Mutating a minibinder against a DUF86 domain-containing protein

The target was a DUF86 domain-containing protein from Pseudomonadota.

Target sequence: MPPKGILRARAYVEHILAAAERIRLYTARLSEDEFRASSMTQDAVIRNLEVIGEACRNILRHHPDFAAAHPDIPWRSPYEMRNALAHAYFAVDLATTWQTIQTDLPAFAALVSALLPEPP

Starting binder: DDDDDSSQEALERLMEMFGEYLARMSDKYAIRFVAALHREFSKSGFTKNQEKFYEHLLNKLVERLKAKQ

Here is the predicted structure of the unmutated complex.
């Protein structure tokens, strides 16, 4: 039987991981120069970074007990990173975006994926 | 809103931040996190920065686990 509430918080975690994986796939065969030359790829990446930030915000807003149970996860970091990456309102800082998706994002994804029990 | 011009400053900041997170984790979670970190970076082929970041955290994990022997 599916547990309610816990599934909803876990669903946001899975949305974060899925969005991070989409960014990895979209950029897997690109150099930084190729990323900078592709506005379609840039838009897709920015959109998925917004998905991640919104999911973290929703965890903080709608599942505060779940967030409090995991104080070693910086739920506010992608939310604050989203503010830096909300360069979509002005001009996208592509160098910062590229650095973020190459290291920051996979490291955060590792933190979040470690919440989910690994199958034996 | 920083004036960094290199991935090296971003990497050092990340290493410090994640080192602090690791220090507060249970052993079980820390092991799972470092394993997940290796898995995530393996997907990309381990860039130079990812390798430095991973080695930093792995060394911290190993040191903390050895301290419990």
């Amino acid at each position: 039987m599916p547990p309610k509430g816990i599934l909803r918080a876990r669903a946001y975690v899975e949305h974060i991981l899925a969005a991070a994986e989409r960014i990895r796939l979209y950029t897997a065969r690109l150099s930084e120069d190729e990323f900078r030359a592709s506005s379609m790829t840039q838009d897709a990446v920015i959109r998925n970074l917004e998905v991640i930030g919104e999911a973290c915000r929703n965890i903080l807003r709608h599942h505060p007990d779940f967030a409090a149970a995991h104080p070693d996860i910086p739920w506010r970091s992608p939310y604050e990173m989203r503010n830096a990456l909300a360069h979509a309102y002005f001009a996208v800082d592509l160098a910062t975006t590229w650095q973020t998706i190459q290291t920051d994002l996979p490291a955060f994804a590792a933190l979040v994926s470690a919440l989910l029990p690994e199958p034996p | 809103d920083d004036d960094d011009d290199s991935s090296q400053e971003a990497l050092e900041r990340l290493m410090e931040m994640f080192g602090e997170y690791l220090a507060r984790m249970s052993d079980k979670y820390a092991i799972r996190f470092v394993a997940a970190l290796h898995r995530e970076f393996s997907k990309s082929g381990f860039t130079k920065n990812q390798e430095k970041f991973y080695e930093h955290l792995l060394n911290k994990l190993v040191e903390r686990l050895k301290a419990k022997q």

All structures and binding outcomes here were predicted by computation, not measured in an assay.

What F33E produced was weaker predicted binding. In the binder's second helix, F33 had rested against target A110 and L111, and the glutamate mutant could not be placed reliably on the target. A charge probably suited that nonpolar patch poorly, and the starting design remained the parent sequence.

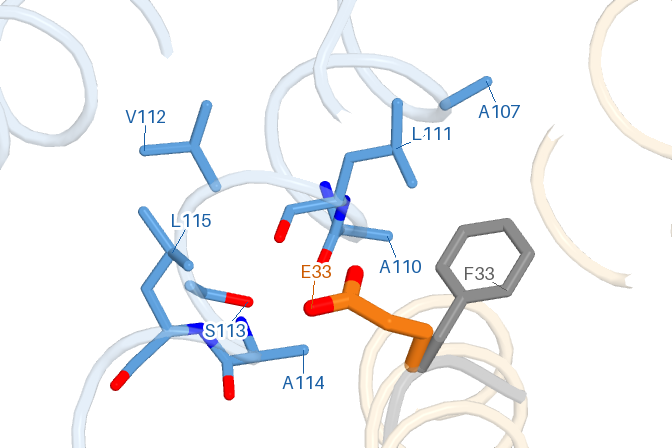
F33E overlaid on the earlier pose near target A110 and L111, with the old side chain gray, the new one orange and target residues blue. Only one of the repeated predictions is pictured each time, with dashes for its possible hydrogen bonds; the text counts only contacts that most of the models share.

Against the target, the L14V + S44D mutant was predicted to outperform the parent sequence. In the first helix, L14 had touched target T103 and D104, while valine reached only D104. In the second, S44 had lacked a steady partner, while aspartate formed a salt bridge with target R24. That charge pair plausibly helped, though neither mutation was tested alone. Both were kept.

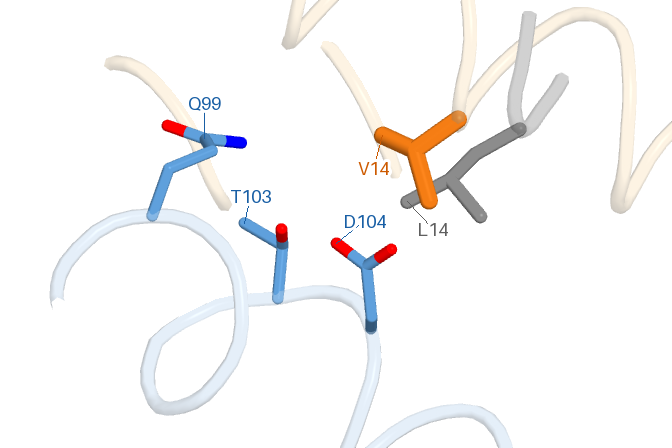
L14V beside target Q99, T103 and D104.

The binding outlook for L37G was strongly negative. L37, in the second helix, had covered target A107 and A110, and with glycine no dependable binding mode emerged. Glycine likely left those small side chains uncovered and may also have loosened the helix. Leucine stayed.

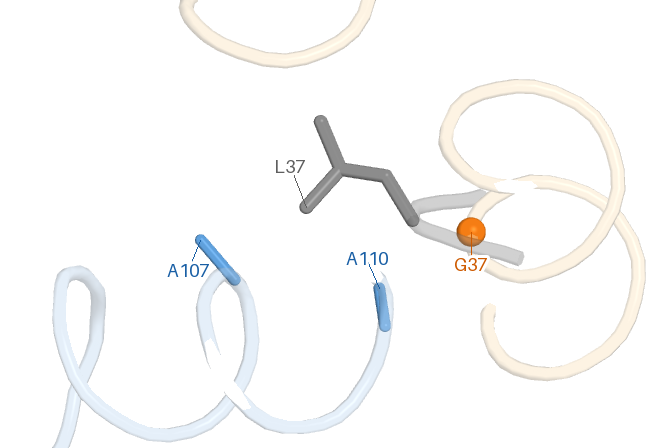
L37G overlaid on the earlier pose near target A107 and A110.

Grafting F18G + A36G onto the parent sequence greatly loosened its predicted grip. F18 had reached from the first helix to target D104, A107, F108 and L111, and A36 from the second to target A110. The mutant's placement was uncertain. Losing the aromatic ring seemed the larger insult, but either glycine could have weakened its helix, and both were dropped.

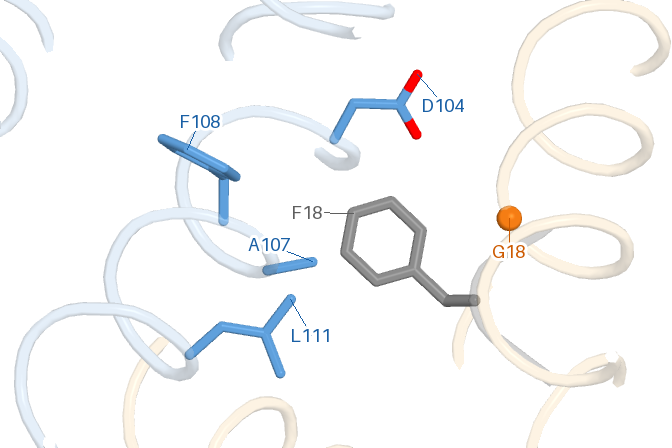
F18G among target D104, A107, F108 and L111.

F53H produced weaker binding in the model. From the third helix, F53 had leaned on target T103 and A107, whereas the histidine mutant had no clear docking position. A smaller, more polar ring was presumably a poorer match for their methyl groups, so phenylalanine was retained.

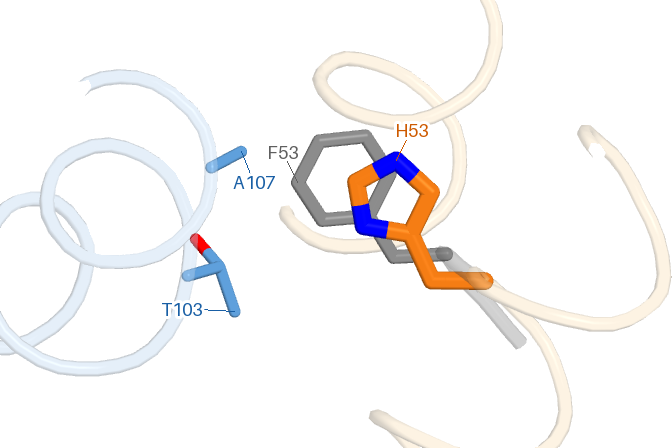
F53H beside target T103 and A107.

The A36P mutant was predicted to perform far worse than the parent sequence. A36 had sat against target A110, and no trustworthy complex was obtained with proline. Because proline lacks the amide hydrogen that helical hydrogen bonding needs, it probably distorted the second helix. It was discarded.

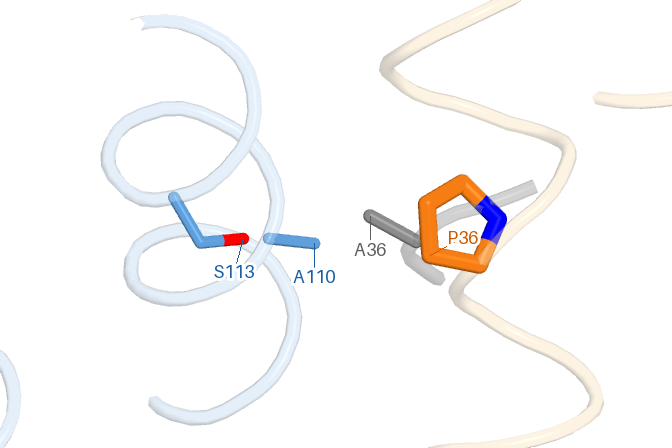
A36P overlaid on the earlier pose near target A110 and S113.

For V14S, the predicted effect on binding was positive. Valine had merely touched target D104, but serine made a hydrogen bond to it, and binder F33 picked up a contact with target A107. A small hydroxyl donor apparently suited this acidic neighbor better than a hydrocarbon did. S14 joined the parent sequence.

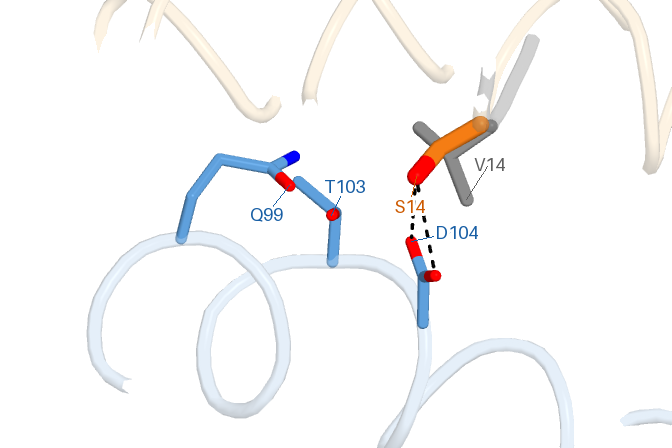
V14S beside target Q99, T103 and D104.

Putting L37F into the parent sequence sharply weakened its modelled hold. Leucine had been in contact with target A107, and the phenylalanine mutant found no convincing fit. Taken with L37G, this suggested a space of fairly specific size, which glycine underfilled and a rigid ring crowded. Leucine stayed again.

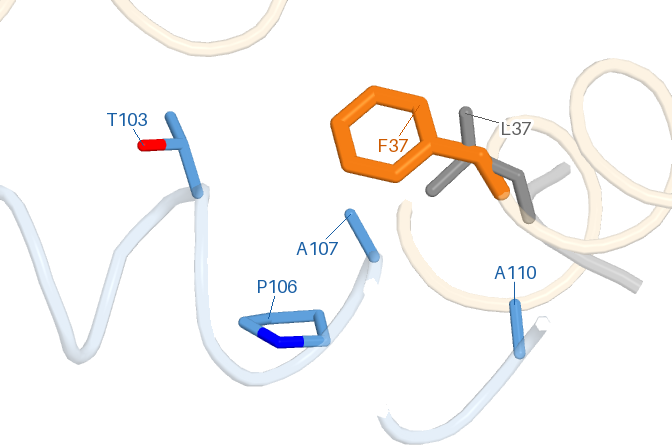
L37F near target T103, P106, A107 and A110.

What A36F + E40K produced was much weaker computed binding. On the second helix, A36 had met target A110, while E40 had only grazed target P106, A109 and A110. The mutant could not be positioned with any certainty. The ring may have been too bulky, or lysine may have been repelled by nearby target R24, but the effects could not be separated. Neither mutation was kept.

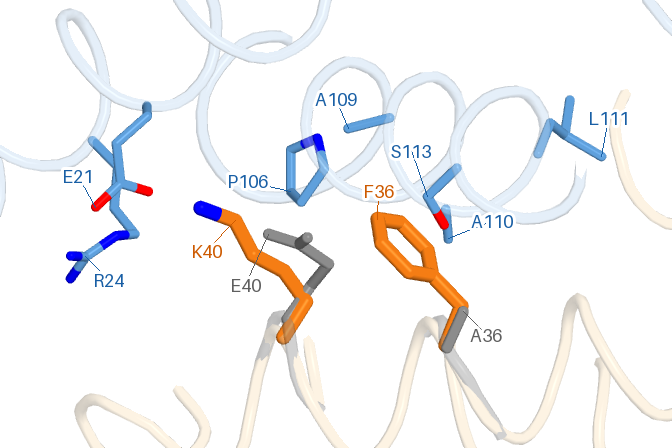
A36F + E40K overlaid on the earlier pose near target E21, R24, P106 and A110.

Against the target, L11M + S14Y was expected to fare far worse than the parent sequence. In the first helix, L11 had rested on target Q99, which methionine only brushed. Tyrosine touched target Q99, T100 and D104 and hydrogen bonded to T100, but serine's bond to D104 was gone. Binder F18 also gained contact with target F108. The lost bond or the looser fit at position 11 may have outweighed these additions, and the pair was rejected.

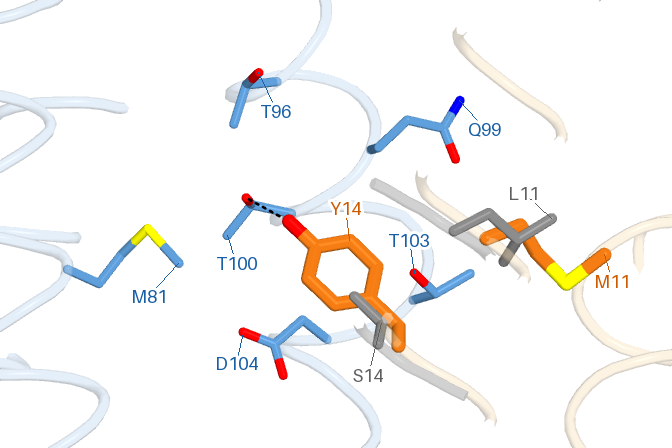
L11M + S14Y near target Q99, T100 and D104.

The binding outlook for Y29R was strongly positive in the model. Y29, in the second helix, had lain against target D72 and L111 and hydrogen bonded to the L111 backbone. Arginine preserved that bond and formed a salt bridge with D72, which sits in a target loop. Its long, positively charged side chain seemed able to satisfy both partners at once, and it was carried forward.

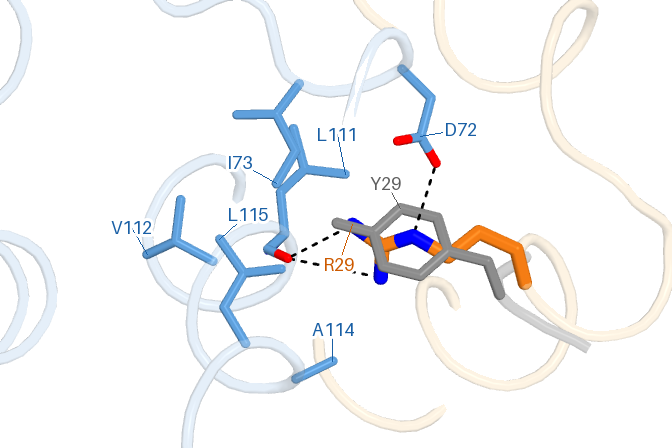
Y29R near target D72, L111 and A114.

Adding A10V to the parent sequence left its predicted grip about the same. A10, in the first helix, had skimmed target T96 and Q99, and valine settled more firmly against Q99. The extra hydrocarbon apparently earned little beside a polar residue, so alanine stayed.

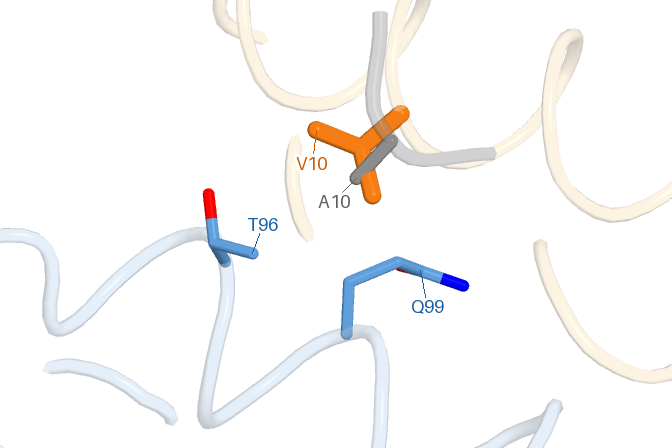
A10V beside target T96 and Q99.

F41Y + N49M produced essentially unaltered predicted binding. In the second helix, tyrosine kept the contacts of F41 with target T103 and P106 and added a hydrogen bond to the T103 backbone. In the third, methionine traded the hydrogen bond from N49 to target Q99 for packing against Q99 and T103, while binder S14 gained a bond to Q99. Gains and losses may have cancelled, and neither mutation was adopted.

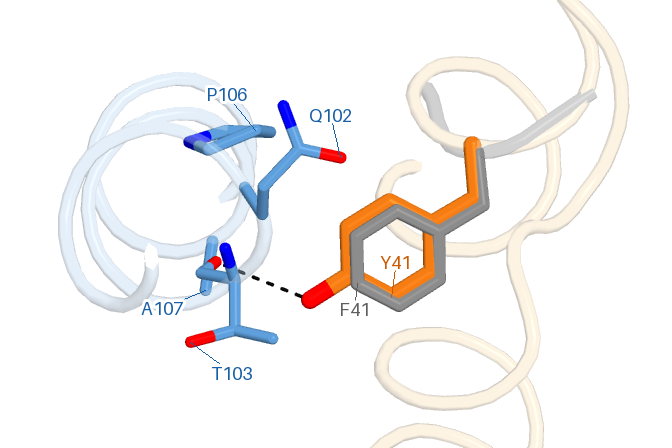
F41Y beside target T103 and P106.

The F33G + D44H mutant performed far worse than the parent sequence in the prediction. F33 had covered target A107, A110 and L111, and D44 had paired with target R24. With both second-helix side chains replaced, no reliable arrangement was found. Losing the ring, the charge or both could have been responsible, and the parent sequence stood.

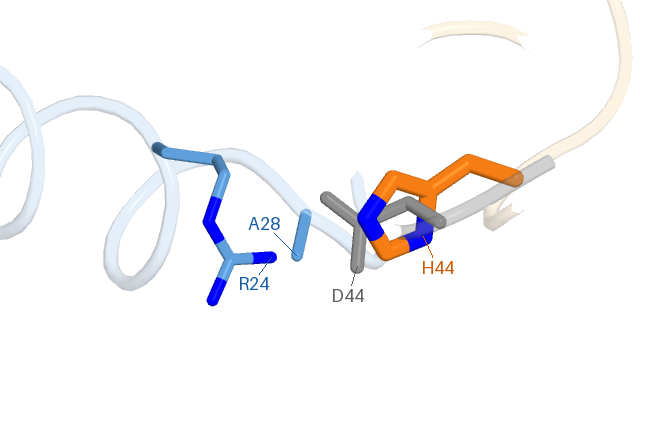
D44H beside target R24 and A28.

For R29Y + E40D, the binding forecast was strongly negative. The restored tyrosine touched target D72, I73 and A114 but made neither arginine's salt bridge nor its backbone hydrogen bond. E40 had rested on target P106, whereas aspartate sat near the like charge of target E21. Binder D44 also lost its packing against target R24, although binder M25 and L37 gained contacts with target L111 and P106, respectively. Given the Y29R result, losing arginine probably explained much of the drop, with repulsion perhaps adding to it. Both mutations were discarded.

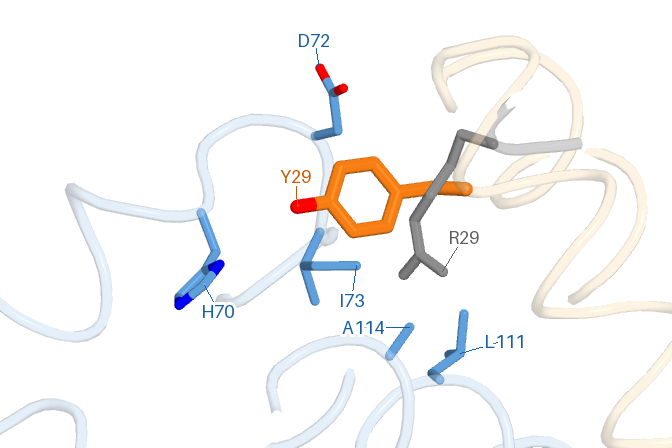
R29Y near target D72, I73, L111 and A114.

Grafting D1S + Y21S onto the parent sequence improved its predicted grip. Position 1, at the binder's N-terminal tip, had no lasting target contact before or after. In the first helix, Y21 had leaned on target P74, while serine hydrogen bonded to the backbone of target D72. Binder M17 now reached target P74 and S77, and binder S6 bonded to target D93. Meanwhile, binder A36 lost contact with target A110, and binder K43 lost its salt bridge to target E21. The smaller residue at 21 may have let the first helix settle closer, but neither mutation was tested alone. Both were kept.

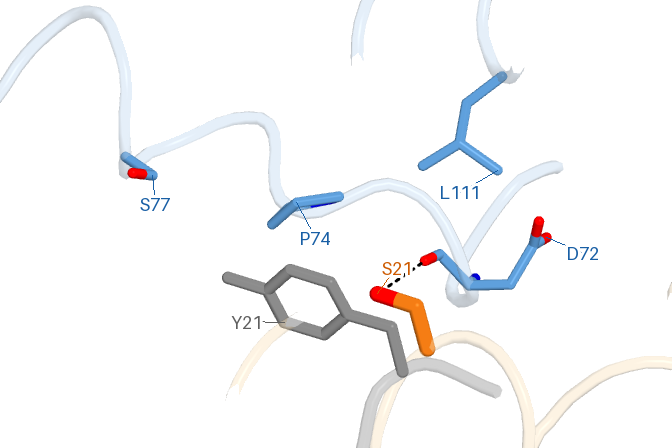
Y21S near target D72, P74 and S77.

That mutant was the best design overall. It differed from the start by D1S + L14S + Y21S + Y29R + S44D and was predicted to bind far better, with a confidently modelled interface.

Final binder: SDDDDSSQEALERSMEMFGESLARMSDKRAIRFVAALHREFSKDGFTKNQEKFYEHLLNKLVERLKAKQ

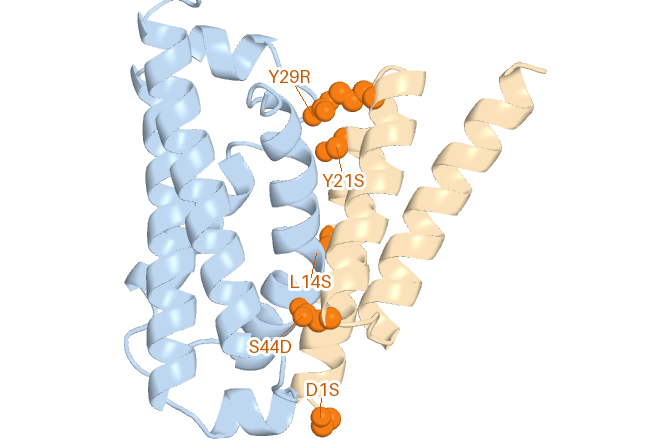
The final complex, with the target pale blue, the binder pale orange and side chains that differ from the start as orange spheres.

For this target, the predictions favored a hydrophobic center, with binder F18, F33, L37, F41 and F53 covering the helical target surface from T103 to L111. Fit appeared to matter as much as hydrophobicity: leucine at 37 beat both glycine and phenylalanine, and phenylalanine beat glutamate at 33 and histidine at 53. Every mutant that replaced the small alanine at 36 fared far worse, although only proline was tested alone.

Around that center, the predictions favored matched polar partners. The clearest were arginine at 29, for target D72 and the L111 backbone, and serine at 14, for target D104. Aspartate at 44, facing target R24, and serine at 21, facing the target D72 backbone, had support only from double mutants. Extra packing near target Q99 brought no evident gain. The changes to avoid, by these predictions, were glycine or proline in the contact helices, charged or polar groups in the hydrophobic center, and large rings where smaller side chains already fitted.